Designing a minibinder against Immunity protein 50

The site on Immunity protein 50, from Cyclobacteriaceae, poses a mixed chemical problem. It offers two stretches of β-strand whose backbone groups can hydrogen-bond to a partner, and their side chains combine aromatic and aliphatic surfaces with both acidic and basic groups. A binder has to line up with that backbone and cover the nonpolar surface while accommodating the charges around it.

Target sequence (possibly one domain of the protein): MNVSQEILNGLYGSEIQSIDFDFSRNSITFDLRISEAGKSRSFKLVFNEVLRYKVNKDRADEKWEFISVAEIFHLPELGAEYSIEESEKANYNYLFDGDGFEIFIMAGSLNLQES

Starting design, a 76-residue minibinder: HELEGERSGGGIRIIISNENSVQELVFSRNAKINIDLIVEDGKATLYIYAEDEELDSDVSLEEELEPDTRVKIIIN

Here is the predicted structure of the unmutated complex.
């Protein structure tokens, strides 16, 4: 079952602990940690049926602690206020956008698991 | 050589492993990193291009992946 954009918006500000690409299963797992109301919660966001991905991390002046999730988009639902190149929209259906990096993913489904 | 006096937990490790081997790429926090995976016709190709001014290193890797390959990015 796909995760809604509203649920993805709830992951804003989480920290990426690791990203695990498992090609025998064509899956990508993000280990995320979010601090909320003085509590730390851990999540696994799992992309399945992955066909391709691209990770871009800028050299920029930003420190590594900025590897936090700013936004996660299901690109077909992306509003007009966001500008994404046509080739990227044709090749990817998810954008994992952070401060100083972006990850484009073409995946068939995804799920979210609290650990 | 590493400078002492800073907890150097900060960095990026990219671990590429399968049943026969383990390869590890290590980058500083300041590295520019581009990773592309392309899966077509049952074949997966991994591209990694990185420039790390702090470590004075550049990486260019292009590999067809074995089916049991795992690629893990660990952010410290």
């Amino acid at each position: 079952m796909n995760v809604s954009q509203e649920i993805l918006n709830g992951l804003y500000g989480s920290e990426i602990q690791s990203i695990d690409f498992d090609f025998s299963r064509n899956s990508i797992t993000f280990d995320l940690r979010i601090s909320e109301a003085g509590k730390s919660r851990s999540f696994k966001l799992v992309f399945n049926e992955v066909l391709r991905y691209k990770v871009n991390k800028d050299r920029a002046d930003e420190k590594w602690e900025f590897i936090s999730v700013a936004e996660i988009f299901h690109l077909p639902e992306l509003g007009a206020e966001y500008s994404i190149e046509e080739s990227e929209k044709a090749n990817y259906n998810y954008l994992f956008d952070g401060d100083g990096f972006e990850i484009f993913i073409m995946a068939g489904s995804l799920n979210l698991q609290e650990s | 050589h590493e400078l002492e006096g800073e907890r150097s937990g900060g960095g990026i490790r990219i671990i590429i492993s399968n049943e026969n081997s383990v390869q590890e790429l290590v980058f500083s926090r300041n590295a520019k990193i581009n990773i592309d995976l392309i899966v077509e016709d049952g074949k997966a190709t991994l591209y990694i291009y990185a420039e790390d001014e702090e470590l004075d290193s550049d990486v260019s890797l292009e590999e067809e992946l074995e089916p049991d390959t795992r690629v893990k990015i660990i952010i410290n």

The structures and binding effects described here may be plausible, but all are computed and none is measured.

In the starting model, the binder's third strand pairs with target Val55 and Lys57, and its sixth strand pairs with target Gln17, Ile19 and Phe21. Each mutant carries one substitution and is compared with the current lead, the best design up to that point, which is initially the starting design.

Mutant 1. G11D is expected to reduce affinity. Position 11, in the binder's first strand, makes no steady contact with the target as either glycine or aspartate. Elsewhere, the salt bridge between binder Arg70 and target Asp22 disappears. Aspartate adds a charge and allows fewer backbone conformations than glycine, which may disturb the binder's shape, but no direct contact explains the result. The starting design remains the current lead.

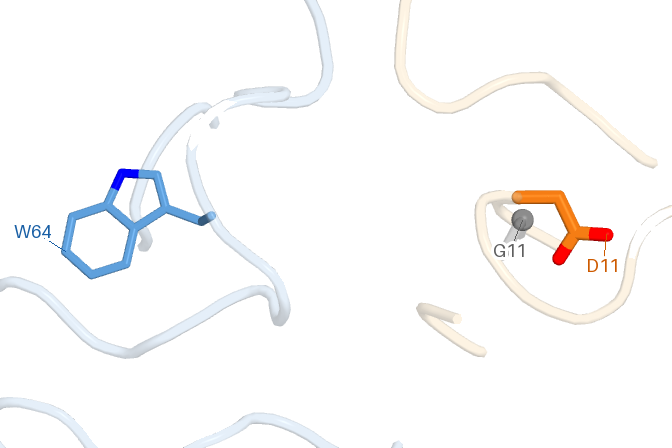
G11D near target Trp64, with the old side chain in gray, the new one in orange and the target's residues in blue. These views use one predicted model apiece and draw its polar contacts as dashes; some don't hold up in repeat predictions, and the text doesn't count them.

Mutant 2. With I38V, predicted affinity increases. Ile38, in the binder's third strand, has no steady target contact, and the valine only grazes target Tyr53. Binder Lys32 also stops packing against target Arg59. Valine keeps the β-branching that suits a strand while shedding one carbon, so it may let this strand settle more easily against the target, although such a faint contact is thin evidence. I38V is carried forward.

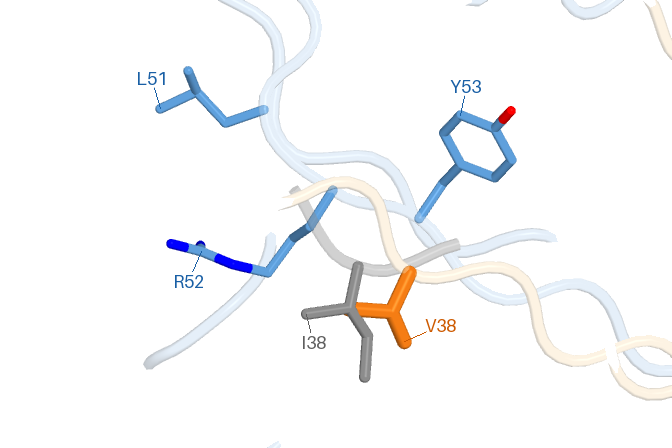
I38V with target Leu51, Arg52 and Tyr53.

Mutant 3. I73M is predicted to strengthen binding. In the binder's sixth strand, Ile73 packs against target Phe21 and Phe101 and makes a backbone hydrogen bond with target Ile19. Methionine keeps that bond but packs against Ile19 instead, and the pose shifts. Binder Asn34 gains a hydrogen bond to target Asn56, and binder Leu37 gains backbone pairing with target Tyr53. Binder Arg29 moves from target Trp64 to Glu65, while binder Val39 leaves Tyr53. The flexible, unbranched methionine probably permits a seating in which the third strand pairs more fully. The current lead now carries I38V and I73M.

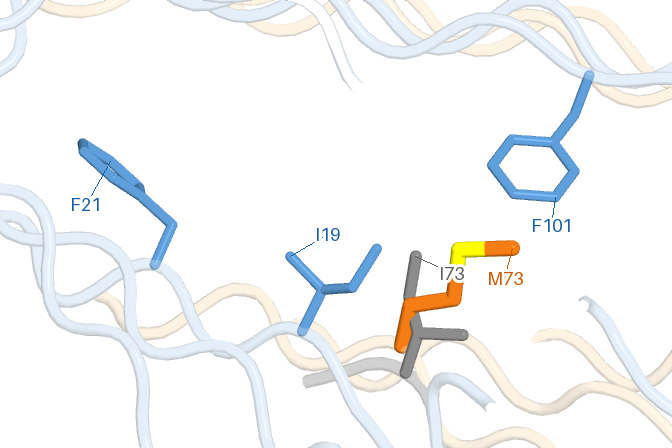
I73M with target Ile19, Phe21 and Phe101.

Mutant 4. Y47K leaves predicted affinity about where it was. This position in the binder's fourth strand has no steady target contact before or after the substitution. Exchanging an aromatic ring for a charged chain presumably matters little because neither engages the target. The current lead keeps Tyr47.

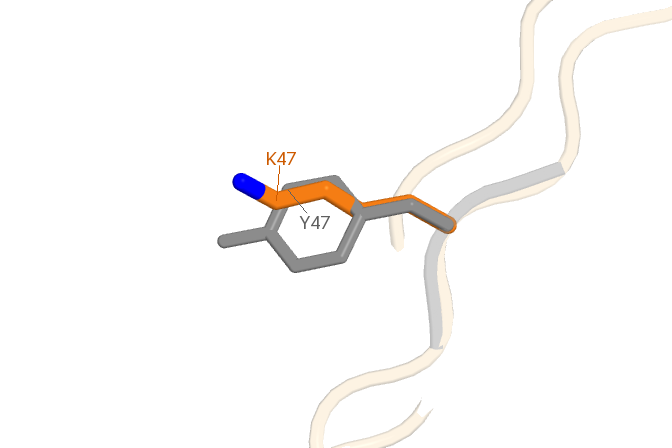
Y47K, with no target residue close enough to be drawn.

Mutant 5. N30R is predicted to bind about as well as the current lead. Binder Asn30 sits in a loop and hydrogen-bonds to target Ala60, backbone to backbone. Arginine preserves the bond and adds some packing against Ala60, to no clear benefit. The main-chain interaction apparently does the work here and tolerates a long, positive side chain. The substitution is not retained.

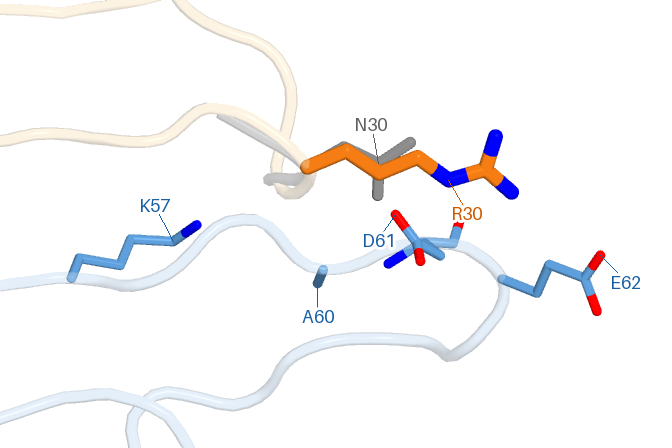
N30R with target Lys57, Ala60, Asp61 and Glu62.

Mutant 6. Predicted affinity decreases sharply with L37K. Leu37, in the binder's third strand, packs against target Phe21 and Tyr53 and pairs with the Tyr53 backbone. Lysine touches target Phe23 and Tyr53 but loses Phe21 and the backbone bond, and nearby binder Val39 loses both its pairing and its packing with target Leu51. A charged amine is probably a poor fit among these aromatic rings, loosening this end of the strand. New contacts from binder Thr69, Arg70 and Val71 do not compensate, and Leu37 stays.

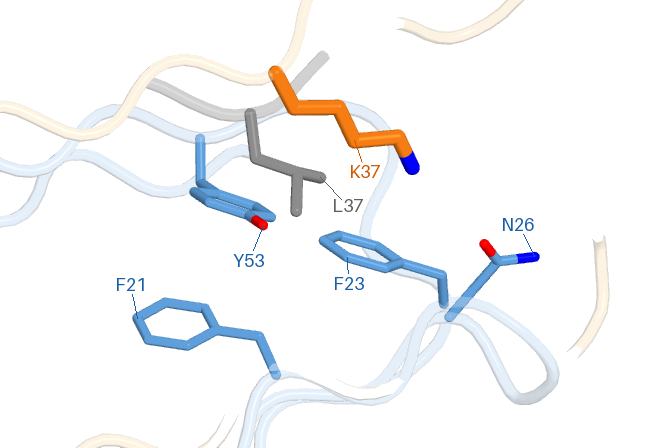
L37K with target Phe21, Phe23, Asn26 and Tyr53.

Mutant 7. V39W is predicted to bind far worse. Val39, further along the binder's third strand, packs against target Leu51 and pairs with its backbone. Tryptophan keeps both interactions and reaches target Phe23, while binder Glu40 gains a salt bridge with target Arg52. These contacts do not explain the loss. One possibility is that the large indole ring fits only with strain in a space suited to valine. The current lead is unchanged.

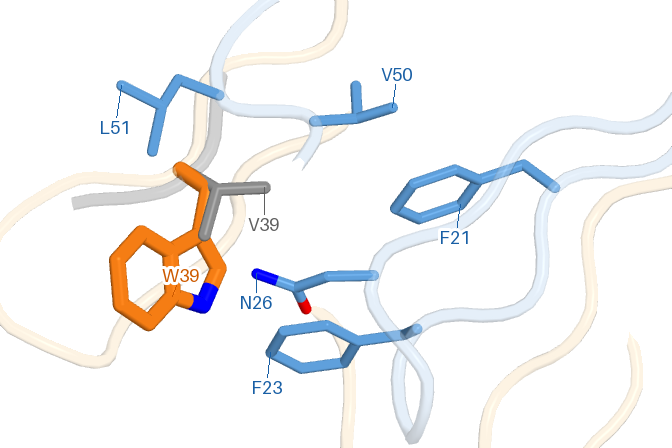
V39W with target Phe21, Phe23, Asn26, Val50 and Leu51.

Mutant 8. I33V has little effect on predicted affinity. Ile33, near the start of the binder's third strand, pairs with the backbone of target Lys57 and packs against that residue. The shorter valine gives up the packing but keeps the hydrogen bond. This suggests that isoleucine's extra carbon is dispensable when a nonpolar, β-branched residue still holds the strand in place. The current lead keeps Ile33.

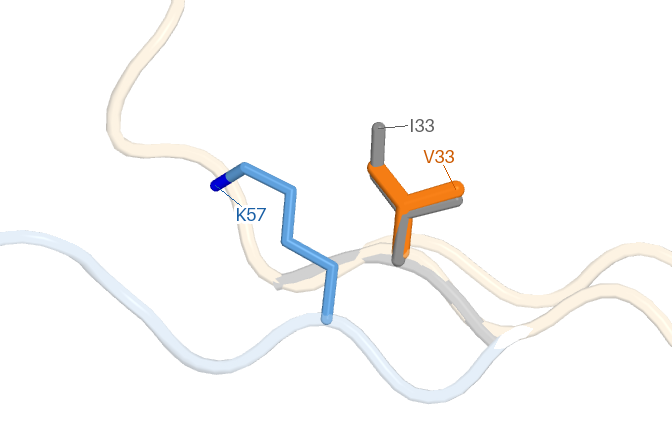
I33V with target Lys57.

Mutant 9. R70Y is expected to reduce affinity substantially. Arg70, in the binder's sixth strand, forms a salt bridge with target Asp20 and packs against target Asp22. Tyrosine only brushes Asp20 and Phe21. Packing also rearranges, as binder Leu37, Thr69 and Val71 gain contact with target Phe23, while Leu37 leaves target Phe21 and binder Ala44 leaves Phe23. The likeliest cause is that a neutral ring cannot complement the two acidic side chains as arginine does. The substitution is dropped.

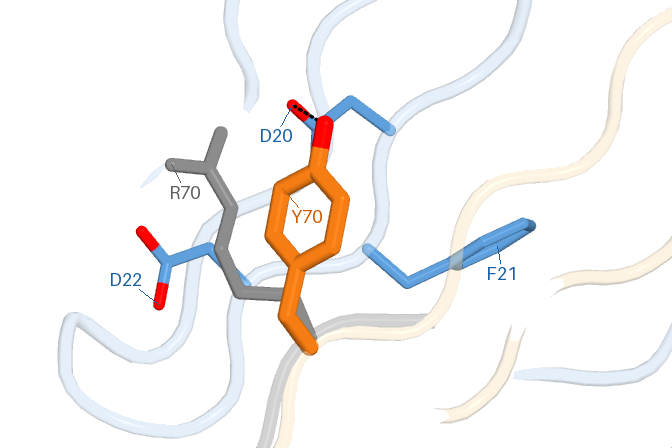
R70Y with target Asp20, Phe21 and Asp22.

Mutant 10. L37R is far inferior by the score. Like lysine, arginine at this binder position touches target Phe23 and Tyr53 while giving up leucine's packing on Phe21 and its backbone bond to Tyr53. It finds a hydrogen bond to the backbone of target Leu51, but binder Val39 again loses its hold on that residue. Two long cations causing much the same disruption suggest that this aromatic patch needs a nonpolar partner. Leu37 is kept.

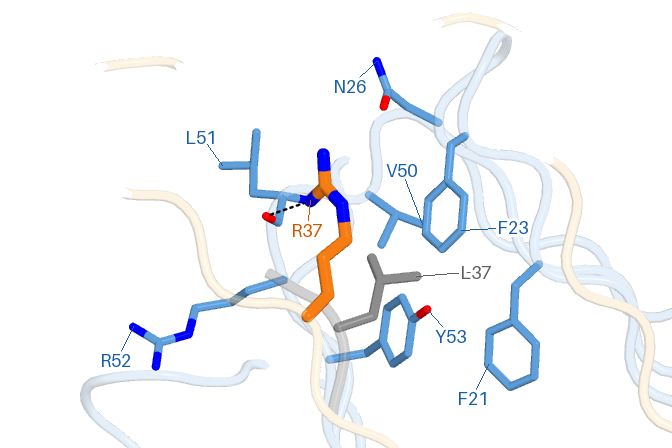
L37R with target Phe21, Phe23, Leu51 and Tyr53 among the surrounding residues.

Mutant 11. N30E is predicted to weaken binding greatly. The binder loop keeps its backbone hydrogen bond with target Ala60, so no lost contact accounts for the drop. Target Asp61 and Glu62 lie close by, however, and could repel a new carboxylate. That would also fit the tolerance of both neutral asparagine and positive arginine here. Asn30 remains in the current lead.

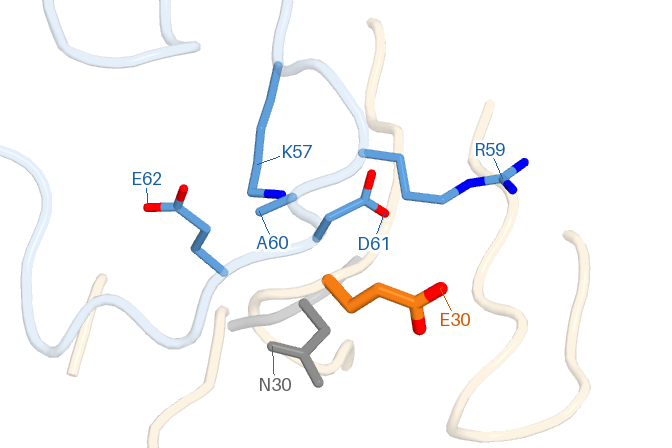
N30E with target Lys57, Arg59, Ala60, Asp61 and Glu62.

Mutant 12. With I33T, predicted affinity decreases. The pose shifts, and isoleucine's backbone pairing and packing with target Lys57 give way to a different set of hydrogen bonds, to target Lys57, Ala60 and Trp64. Thr33 and binder Gly11, Ile12 and Arg29 all engage Trp64, while Ile12 and Arg29 lose their contacts with Lys57. Threonine is close in shape to the tolerated valine, so its hydroxyl is the probable culprit, favoring a different and poorer arrangement. The current lead stands.

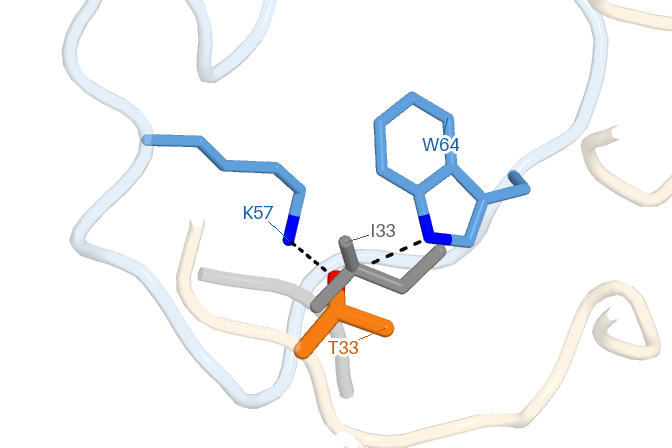
I33T with target Lys57 and Trp64, the old binder laid onto the new pose.

Mutant 13. R70K is predicted to bind much worse. The lysine forms a salt bridge with target Asp22, whereas the binder's arginine bridges to Asp20 and also packs against Asp22. Positive charge alone is therefore not enough in these models. Taken with the tyrosine result, this suggests that arginine's reach and broad guanidinium group let it engage both aspartates. Arg70 is retained.

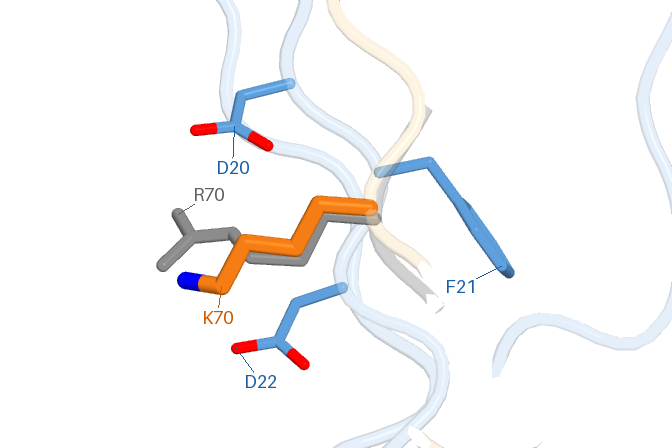
R70K with target Asp20, Phe21 and Asp22.

Mutant 14. L65F is expected to reduce affinity. From a binder loop, Leu65 packs against both target Phe21 and Phe23. Phenylalanine loses the first contact and keeps only a glancing one with the second. Although still nonpolar, the rigid, flat ring seems unable to nestle against the two target rings as leucine does. The current lead keeps Leu65.

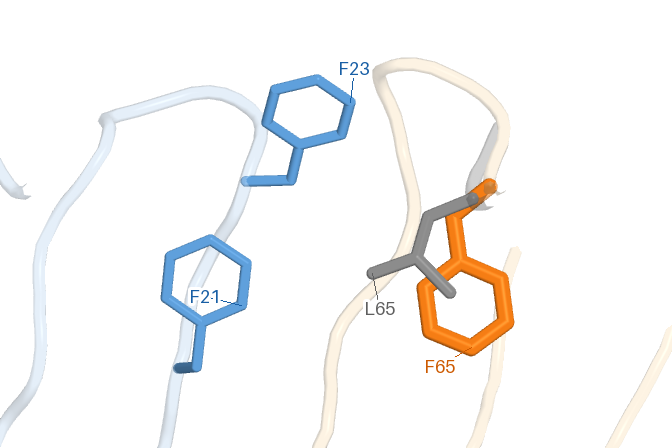
L65F with target Phe21 and Phe23.

Mutant 15. Predicted affinity decreases steeply with I33G. Glycine loses isoleucine's pairing and packing with target Lys57, making only marginal contact with Lys57 and Asp58. The pose shifts, and binder Arg29 and Ala31 lose their hydrogen bonds to Lys57. Binder Leu37 now pairs with target Val55, which points to a slip in strand register. Glycine has no side chain and a weak preference for strands, so it probably cannot keep this segment aligned. The substitution is not adopted.

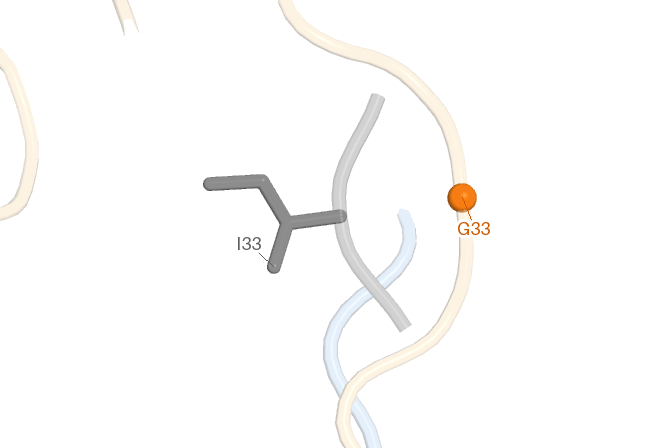
I33G, the old binder laid onto the new pose, with no target residue close enough to be drawn.

Mutant 16. I33E is predicted to weaken binding severely. Glutamate forms a salt bridge with target Lys57, but the pose shifts and its backbone pairs with target Arg59 instead. Binder Ile35 takes over the pairing and packing with Lys57, and binder Arg29 and Ala31 again lose their bonds to it. The strand appears to slide by two residues, at a cost that the new ion pair does not repay. Of the residues tried at position 33, only nonpolar isoleucine and valine preserve the pose. Ile33 stays.

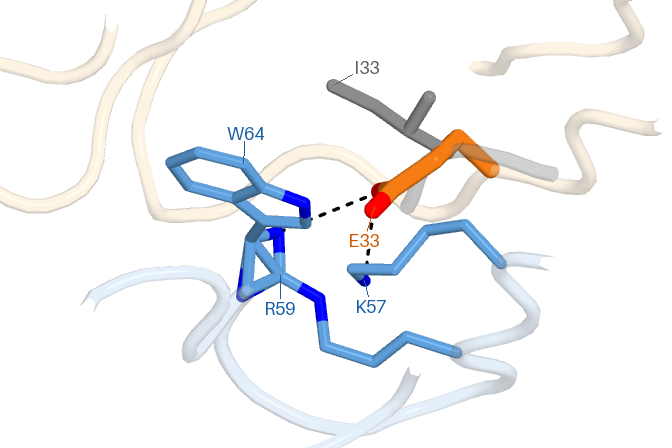
I33E with target Lys57, Arg59 and Trp64, the old binder laid onto the new pose.

Mutant 17. K72I is far inferior to the current lead by the score. Lys72, in the binder's sixth strand, packs against target Asp20, and isoleucine does the same. Elsewhere, binder Leu37 moves from target Phe21 to Phe23 and binder Arg29 stops packing on target Glu65, among other rearrangements. Lysine makes no steady salt bridge here, but its charge may still offset the acidic surface, which isoleucine cannot do. The current lead is unchanged.

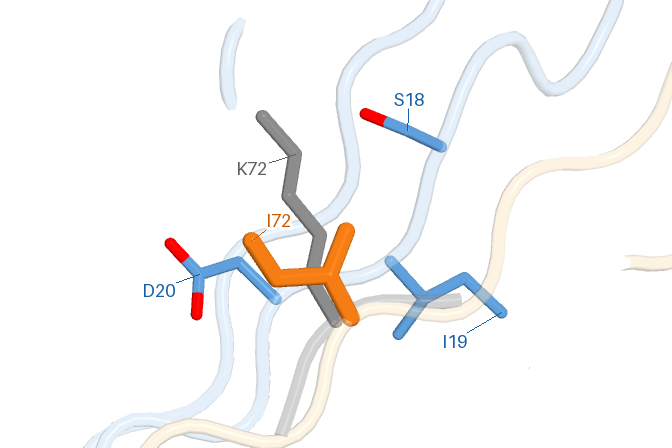
K72I with target Ser18, Ile19 and Asp20.

Mutant 18. K72M is expected to reduce affinity by a wide margin. Methionine resembles lysine in its long, unbranched shape and also packs against target Asp20. Binder Met73 and Ile75 gain contact with target Phe101, but the Leu37 contact with target Phe21 and the Arg29 packing on target Glu65 are again lost. Since branched and unbranched neutral residues both fare badly, the missing positive charge is the likeliest explanation. Lys72 is kept.

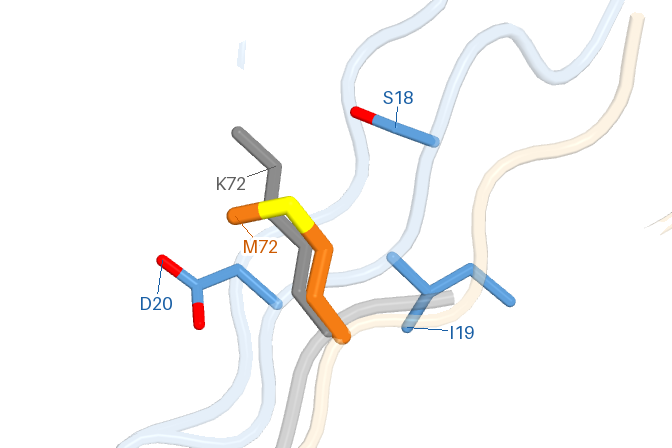
K72M with target Ser18, Ile19 and Asp20.

The best design overall is mutant 3, which carries I38V and I73M. It is predicted to bind far better than the starting design, and its interface is modelled with confidence. In this model, binder Val38 packs against target Arg52.

Final design: HELEGERSGGGIRIIISNENSVQELVFSRNAKINIDLVVEDGKATLYIYAEDEELDSDVSLEEELEPDTRVKMIIN

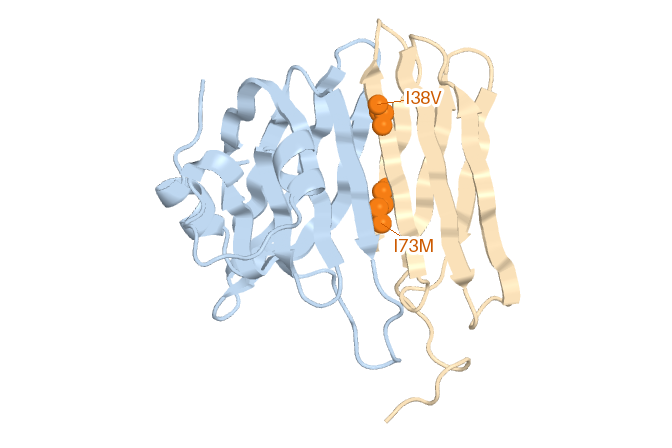
The whole final complex, with the target in pale blue, the binder in pale orange and the side chains that differ from the start as orange spheres.

For this target, the predictions favor a binder that pairs with both stretches of strand and stays in register. Binder positions 33, 35, 37 and 39 pair with target Lys57, Val55, Tyr53 and Leu51, while positions 69, 71, 73 and 75 pair with target Phe23, Phe21, Ile19 and Gln17. The favored side chains along these strands are mostly nonpolar and of moderate size: isoleucine or valine at 33, leucine at 37, valine at 38 and 39, and methionine at 73. Leucine at loop position 65 helps cover target Phe21 and Phe23. Opposite target Asp20 and Asp22, the models prefer positive charge, specifically arginine at binder position 70 and lysine at 72.

The predictions argue against cations at binder position 37, aromatic bulk at 39 or 65, glycine or polar residues at 33, acidic residues at 11 or 30, and neutral replacements at 70 or 72. Lysine at 47 and arginine at 30 appear tolerated. An added salt bridge or packing contact does not by itself signal better predicted binding, particularly when it comes at the expense of the existing strand pairing.